Interviewer: A methionine, with its long, flexible, nonpolar side chain, sits among charged residues in the tail of our target, the ribosome maturation factor RimM from Acidiphilium cryptum.

The target reads: MDDRLILMGVIGRPHGVRGAVHVTTYSPDPEGLAELPLRDERGRRVGLAWTGAGIARVTIGEGDEAAAIADRDAAAKLTNLRLYVRRADLPPPEDEDEFYFADLIGLHAVGPDGAALGTIRAVHDFGAGASIELSDGSLLPFTRAVVPEIDLPGGRAVVVRPVEVEMRE

The starting 80-residue minibinder reads: MSEEELEFFKKILKAIMKGEENKTSTLKDGTKYALTDESYKALKKMFKKIKEHFPKYSNEKIGELILQFIEFFDIIKIKQ

The two are predicted to dock like this:
């Protein structure tokens, strides 16, 4: 049962006087964030309706208790509110070669010969693509050459450590 | 990827480490290579981000890491 909460964004400061806010997103599909069942740190449902790039109107609550955030004072109370989704509520990736960073964290890294290499502790994007960080602190590019196989049901990834290329030579 | 492209990329990384603004280099045989503007901006940004995230990494260590991403950068051979 995958009840993990995945941080997807953070509400920033108000935009304008009608309750809109800036939103920082941690998704490769920022616009699609509004279609997810978002929740805050307290478990309240949070609805976003984009009004511009990185700017959204906000609804808090569900059903008859849902309340649109309609003025700047109410919007200001939401500054720094973290937005989460349950992992189980994420749609499958659009492409079979795409992976959520959250799905990679915790996988057992094994060599092509089956040798244990630790676990994937973190995933970073430094601008050229994803890098995985193993439990021993090493940092490897997330490419097909370095990570040729991922088995999510089995909880493992095959990792081929690249030979280090020295800058001086 | 060719040894010439690797040599070129190392030269650009070394220039970035020195704070120089140069996306081109001429190799020993006179062949000239360049990164596209988008690739050069991405390379500088990647270097900066890794340095900020891992402040204890030497510039050489960061460069060695970035070399593993070389296939994501567009390198242009300039004809004479």
């Amino acid at each position: 049962m995958d009840d993990r909460l995945i941080l997807m964004g953070v509400i920033g400061r108000p935009h304008g006087v009608r309750g809109a806010v800036h939103v920082t997103t941690y998704s490769p599909d920022p616009e699609g964030l509004a279609e997810l069942p978002l929740r805050d740190e307290r478990g309240r449902r949070v609805g976003l309706a984009w009004t511009g790039a990185g700017i959204a109107r906000v609804t808090i609550g569900e059903g008859d208790e849902a309340a649109a955030i309609a003025d700047r004072d109410a919007a200001a109370k939401l500054t720094n509110l973290r937005l989460y989704v349950r992992r189980a509520d994420l749609p499958p990736p659009e492409d079979e070669d795409e992976f959520y960073f959250a799905d990679l964290i915790g996988l057992h890294a094994v060599g092509p010969d089956g040798a244990a290499l630790g676990t994937i502790r973190a995933v970073h994007d430094f601008g050229a693509g994803a890098s995985i960080e193993l439990s021993d602190g090493s940092l490897l590019p997330f490419t097909r050459a370095v990570v040729p196989e991922i088995d999510l049901p089995g909880g493992r990834a095959v990792v081929v450590r690249p030979v280090e290329v020295e800058m001086r030579e | 990827m060719s040894e010439e492209e690797l040599e070129f990329f190392k030269k650009i990384l070394k220039a970035i480490m020195k704070g120089e603004e140069n996306k081109t280099s001429t190799l020993k045989d006179g062949t000239k290579y360049a990164l596209t503007d988008e690739s050069y901006k991405a390379l500088k940004k990647m270097f900066k981000k890794i340095k900020e995230h891992f402040p204890k990494y030497s510039n050489e260590k960061i460069g060695e890491l970035i070399l593993q991403f070389i296939e994501f950068f567009d390198i242009i051979k300039i004809k004479q």

What evidence do we have?

Designer: Every structure and outcome here is computed, and none is measured. The starting design has no reliable placement on the target. All mutations are in the binder, and residues numbered above 100 are the target's.

Interviewer: My colleague thinks the first step, L13->W + K45->M + H53->N + E64->M, binds more poorly than the start. Is that so?

Designer: No, predicted binding is comparable. Despite changes in all three helices, the binder still has no definite placement, and the start remains the running best.

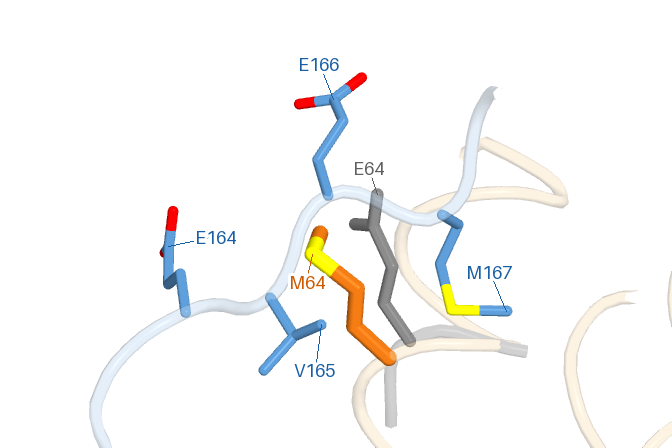
E64->M near target V165, E166 and M167, with the old side chain gray, the new one orange and target residues blue. Dashes in these pictures mark polar contacts in a single prediction; some don't hold up in repeat predictions, and the text doesn't count them.

Interviewer: Is H53->Y + Y57->F + E60->Y + L67->M a poorer binder?

Designer: No, it is modelled as equivalent and is not kept. Extra aromatic rings in helices 2 and 3 leave the placement unsettled.

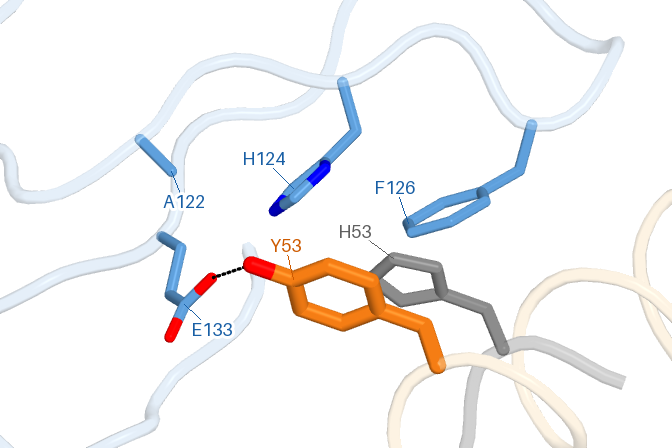
H53->Y beside target H124, F126 and E133.

Interviewer: Is the binder worse after M46->W + G63->Y + E64->S + F73->I?

Designer: Yes, it is predicted to bind worse. These mutations span helices 2 and 3 and a loop, but neither version docks reliably, so contacts cannot say why.

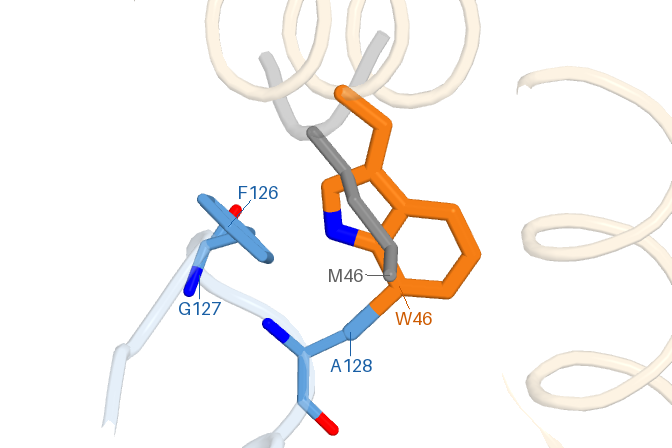
M46->W beside target F126, G127 and A128.

Interviewer: Does M46->E + K49->H + I50->F + F72->Y strengthen its hold?

Designer: No, computed binding gets weaker. The changes fall mostly in helix 2, again with no trustworthy interface to interpret.

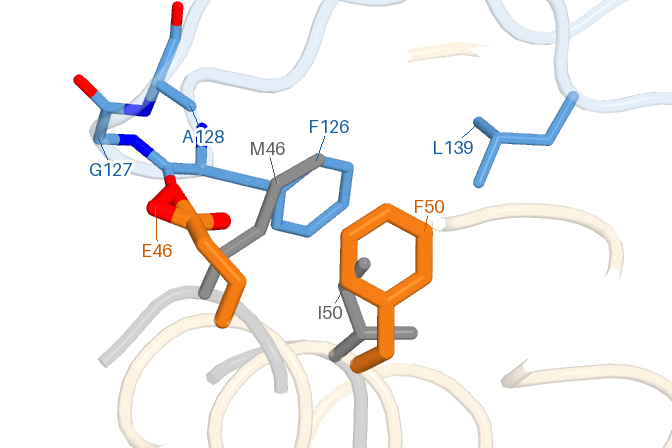
M46->E + I50->F near target F126, A128 and L139.

Interviewer: Does K14->F + A42->K lose affinity?

Designer: No, it gains predicted affinity and becomes the running best. A defined pose appears, with F14 in helix 1 against target M167 and K42 in helix 2 against target G127. An aromatic ring suits methionine's polarizable sulfur, which may help, though neither mutation is tested alone.

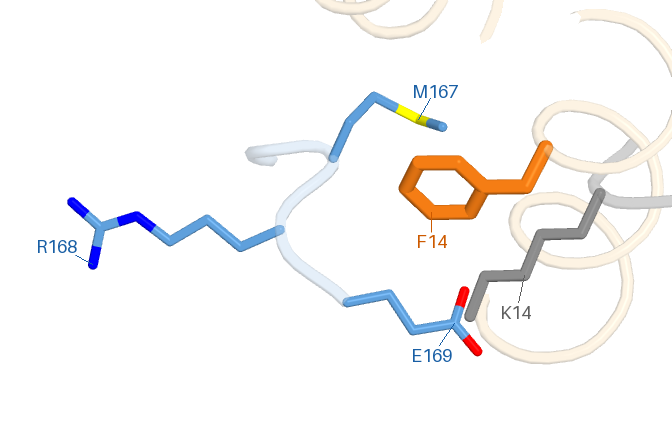
K14->F beside target M167, R168 and E169.

Interviewer: My colleague expects F9->L + I75->V to bind more poorly than the running best. Your opinion?

Designer: The prediction agrees with your colleague. Neither position 9 in helix 1 nor loop position 75 steadily touches the target, before or after. Elsewhere, binder H53 leaves target H124 and binder F54 gains target L139, but the cause of the decline is unclear.

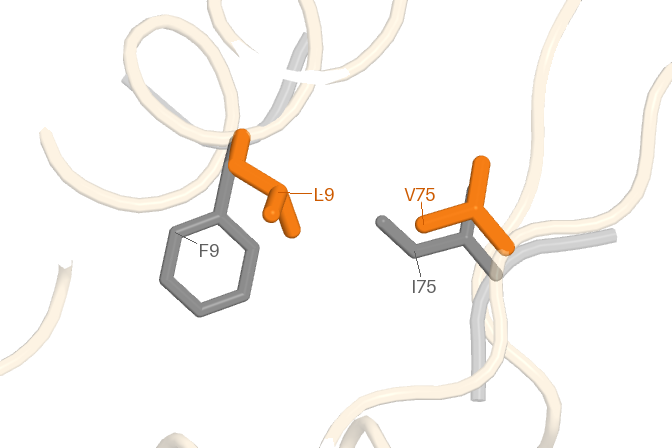
F9->L + I75->V, with no target residue near enough to draw.

Interviewer: Is N59->D + Q68->V + F69->Y + I75->V a poorer binder?

Designer: No, an equivalent one in the model, so it is set aside. In helix 3, V68 lies against target P141 and P162 as the glutamine did. Y69 adds a hydrogen bond to target S131 but loses the phenylalanine's contact with A128. Positions 59 and 75 make no lasting contact.

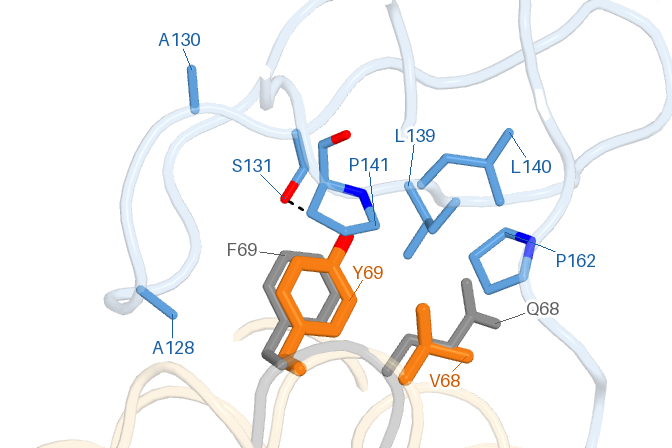
Q68->V + F69->Y near target S131, P141 and P162.

Interviewer: Is binding worse after F9->L + H53->R + Q68->V + F69->Y?

Designer: No, it is predicted to be better, and all four carry forward. R53 in helix 2 keeps the histidine's contact with target F126 but drops H124. V68 stays on the prolines, while Y69 hydrogen-bonds to target S131 and now reaches F126. L9 remains off the interface. The pose shifts, bringing binder F54 and Y57 onto target L139 and taking K42 off G127. Since V68 and Y69 brought no net gain in the previous step, the combination probably matters.

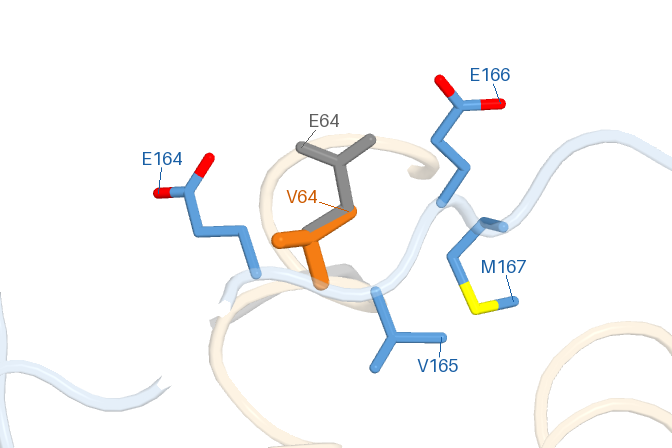
E64->V near target E164, V165, E166 and M167.

Interviewer: One step comes just before that one, made from the earlier running best that carries only K14->F + A42->K. Does K42->Q + E64->V strengthen that design's hold?

Designer: No, modelled binding weakens. Q42 only grazes target G127, where the lysine rested. V64 in helix 3 still touches target M167 but loses the glutamate's hydrogen bond to its backbone. Either loss could matter. The running best from here is therefore the design with F9->L + H53->R + Q68->V + F69->Y added.

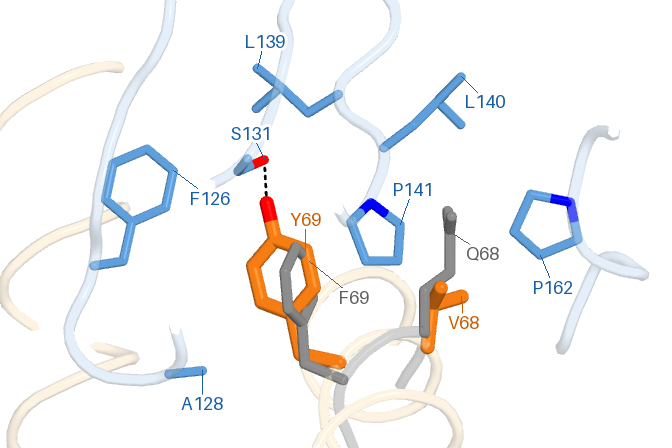
Q68->V + F69->Y among target F126, S131, P141 and P162.

Interviewer: Does F14->E + F54->Y + E64->R + V68->Q lose affinity?

Designer: Yes, the predicted loss is large, and the pose becomes uncertain. Binder F14 and E64 had held target M167, loop residue F54 had touched F126 and L139, and V68 the prolines. More polar side chains plausibly suit these greasy surfaces poorly, as may the charge reversal at 64.

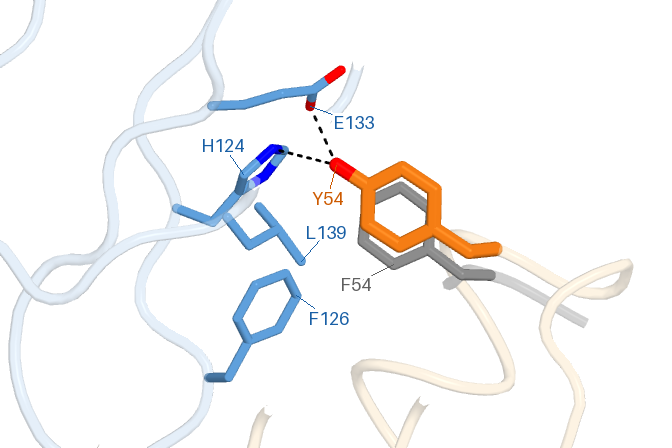
F54->Y near target H124, F126, E133 and L139.

Interviewer: My colleague suspects R53->N + F54->M binds more poorly. Do you agree?

Designer: Yes, far more poorly by prediction, with no dependable placement. Both old side chains lay against target F126, so shortening one and removing the other's ring may leave it poorly covered.

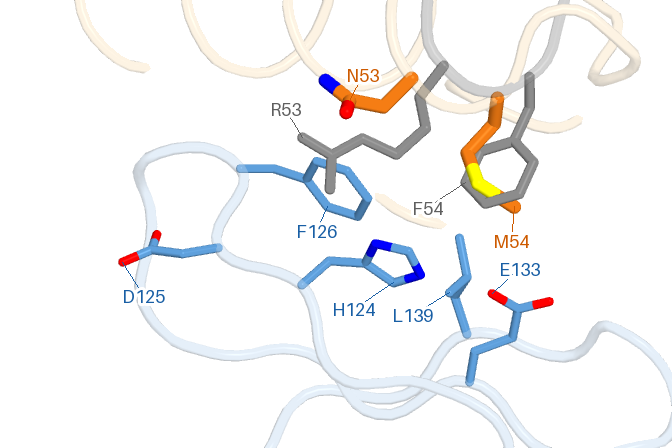
R53->N + F54->M near target H124, F126 and L139.

Interviewer: Is K10->E + F14->E + I50->F + R53->Q a poorer binder?

Designer: Yes, far poorer in the model, and no longer reliably docked. Binder K10 had hydrogen-bonded to target E166's backbone and, with F14, touched M167, while I50 and R53 met F126. New glutamates might be repelled by the acidic residues of the tail, but both patches change together.

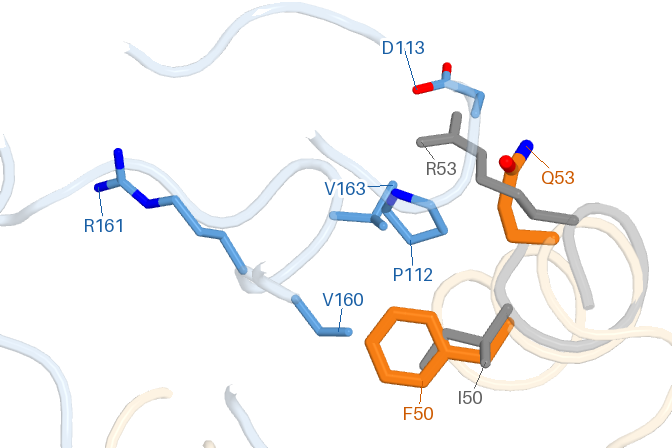
I50->F + R53->Q, with the old binder laid onto the new pose, near target P112, D113 and R161.

Interviewer: Is the binder worse after E4->K + I75->V?

Designer: Yes, computed binding is far worse and the placement is lost. I75 touches target A128 in the running best, whereas E4 in helix 1 has no stable contact. That hardly explains so large a drop.

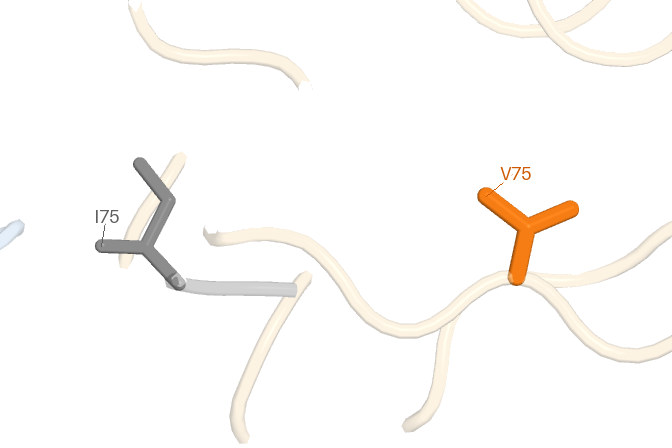
I75->V, with the old binder laid onto the new pose and no target residue close enough to draw.

Interviewer: Does E60->W + Y69->V strengthen the hold?

Designer: No, predicted binding gets much weaker, without a clear pose. E60 had rested on target M167. Valine at 69 cannot offer tyrosine's hydrogen bond to target S131 or its broad surface for F126 and P141, though the bulky tryptophan could also be responsible.

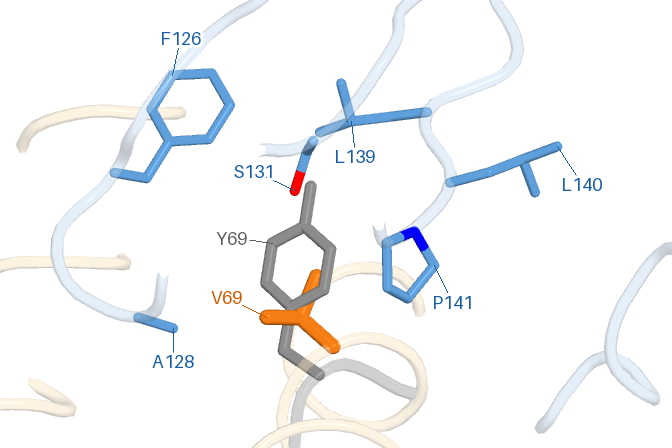
Y69->V near target F126, S131 and P141.

Interviewer: Does E64->W + F72->V lose affinity?

Designer: Yes, a great deal in the model, and docking becomes unreliable. E64 had bonded to target M167's backbone, and F72, also in helix 3, had covered target P141, A145, V146 and P162. Valine may be too small for that patch, but its effect is not isolated.

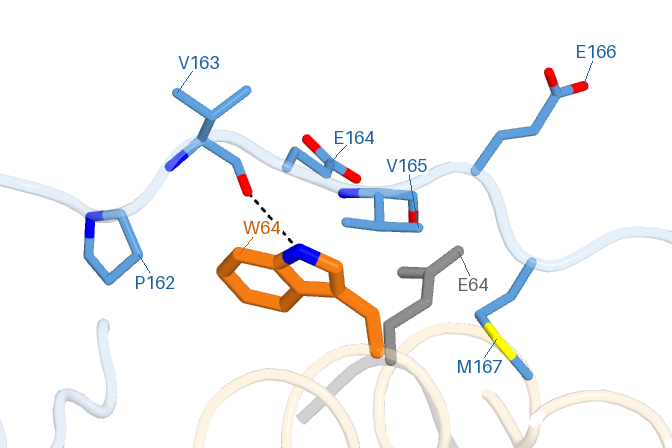
E64->W beside target V165, E166 and M167.

Interviewer: My colleague thinks R53->T + L65->I binds more poorly. Is that true?

Designer: No, expected binding is comparable, and the running best stands. Threonine keeps arginine's contact with target F126, suggesting that position 53 needs no positive charge. I65 in helix 3 only brushes target L139, where leucine sat firmly, while binder F54 picks up H124 and E133, perhaps compensating.

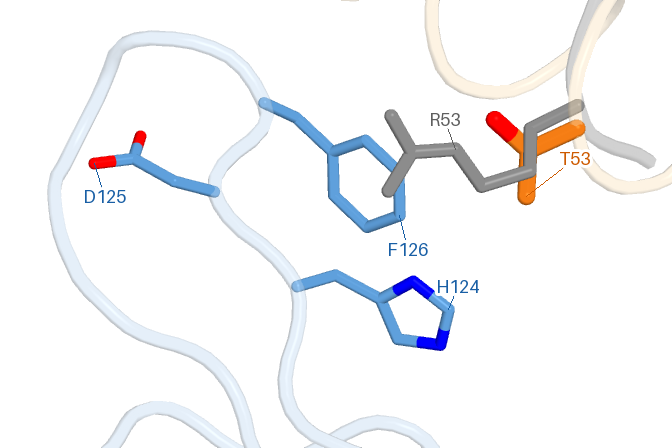
R53->T beside target H124, D125 and F126.

Interviewer: Is S25->K + F73->N a poorer binder?

Designer: Yes, it is predicted to be much poorer, with no settled pose. S25, in a strand, had no steady contact, while loop residue F73 lay across target A128, G129, P141 and T143. Trading that ring for a small polar amide is the likelier cause.

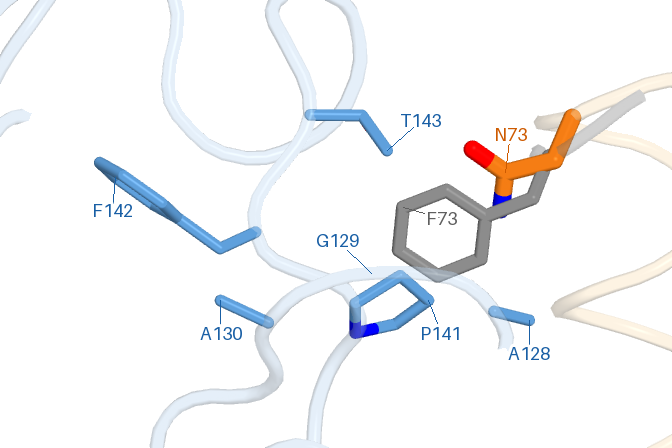
F73->N near target A128, G129, P141 and T143.

Interviewer: Is binding worse after L6->I + N59->D + I75->V + K79->I?

Designer: No, predicted binding is better, and these mutations are kept. I6 in helix 1 touches target V165 more lightly than leucine did, V75 stays on A128, positions 59 and 79 remain off the interface, and binder L67 leaves M167. These contacts do not explain the gain. Because V75 is tolerated here, the collapse with E4->K + I75->V probably involves the lysine or that pairing.

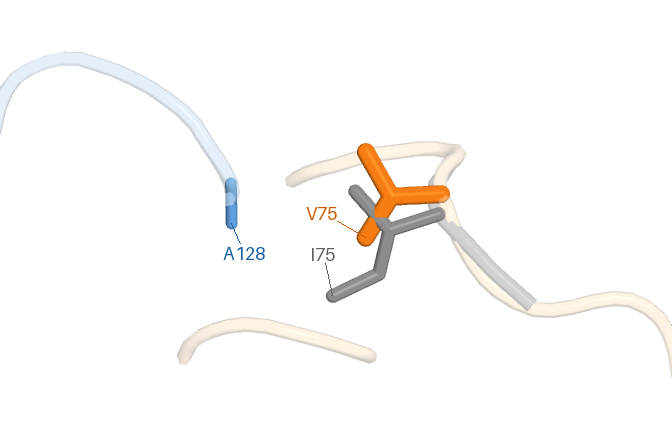
I75->V beside target A128.

Interviewer: Which design is best overall?

Designer: That one, predicted to bind far better than the start, with moderate confidence in its interface. It carries L6->I + F9->L + K14->F + A42->K + H53->R + N59->D + Q68->V + F69->Y + I75->V + K79->I.

Its sequence is: MSEEEIEFLKKILFAIMKGEENKTSTLKDGTKYALTDESYKKLKKMFKKIKERFPKYSDEKIGELILVYIEFFDVIKIIQ

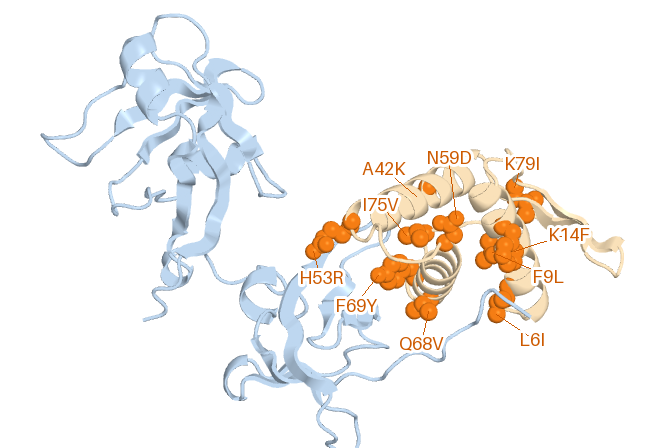
The final complex, with the target pale blue, the binder pale orange and side chains that differ from the start as orange spheres.

Interviewer: What does this target want from a binder?

Designer: The predictions favor nonpolar cover for target M167, from binder L13 and F14, edged by polar partners: K10 and E64 hydrogen-bond to the tail's backbone, and E60 forms a salt bridge with target R168. Around target F126 and L139, they favor hydrophobic and aromatic side chains such as I50, F54, Y57 and L65, with some latitude at 53. Around target P141, they favor compact V68 and rings at 69, 72 and 73, with tyrosine at 69 also bonding to S131.

They disfavor combinations that put glutamate at 14, replace E64 in a docked design, or remove the rings at 54, 69, 72 or 73. Every step changes several residues, so each single-position preference remains an inference.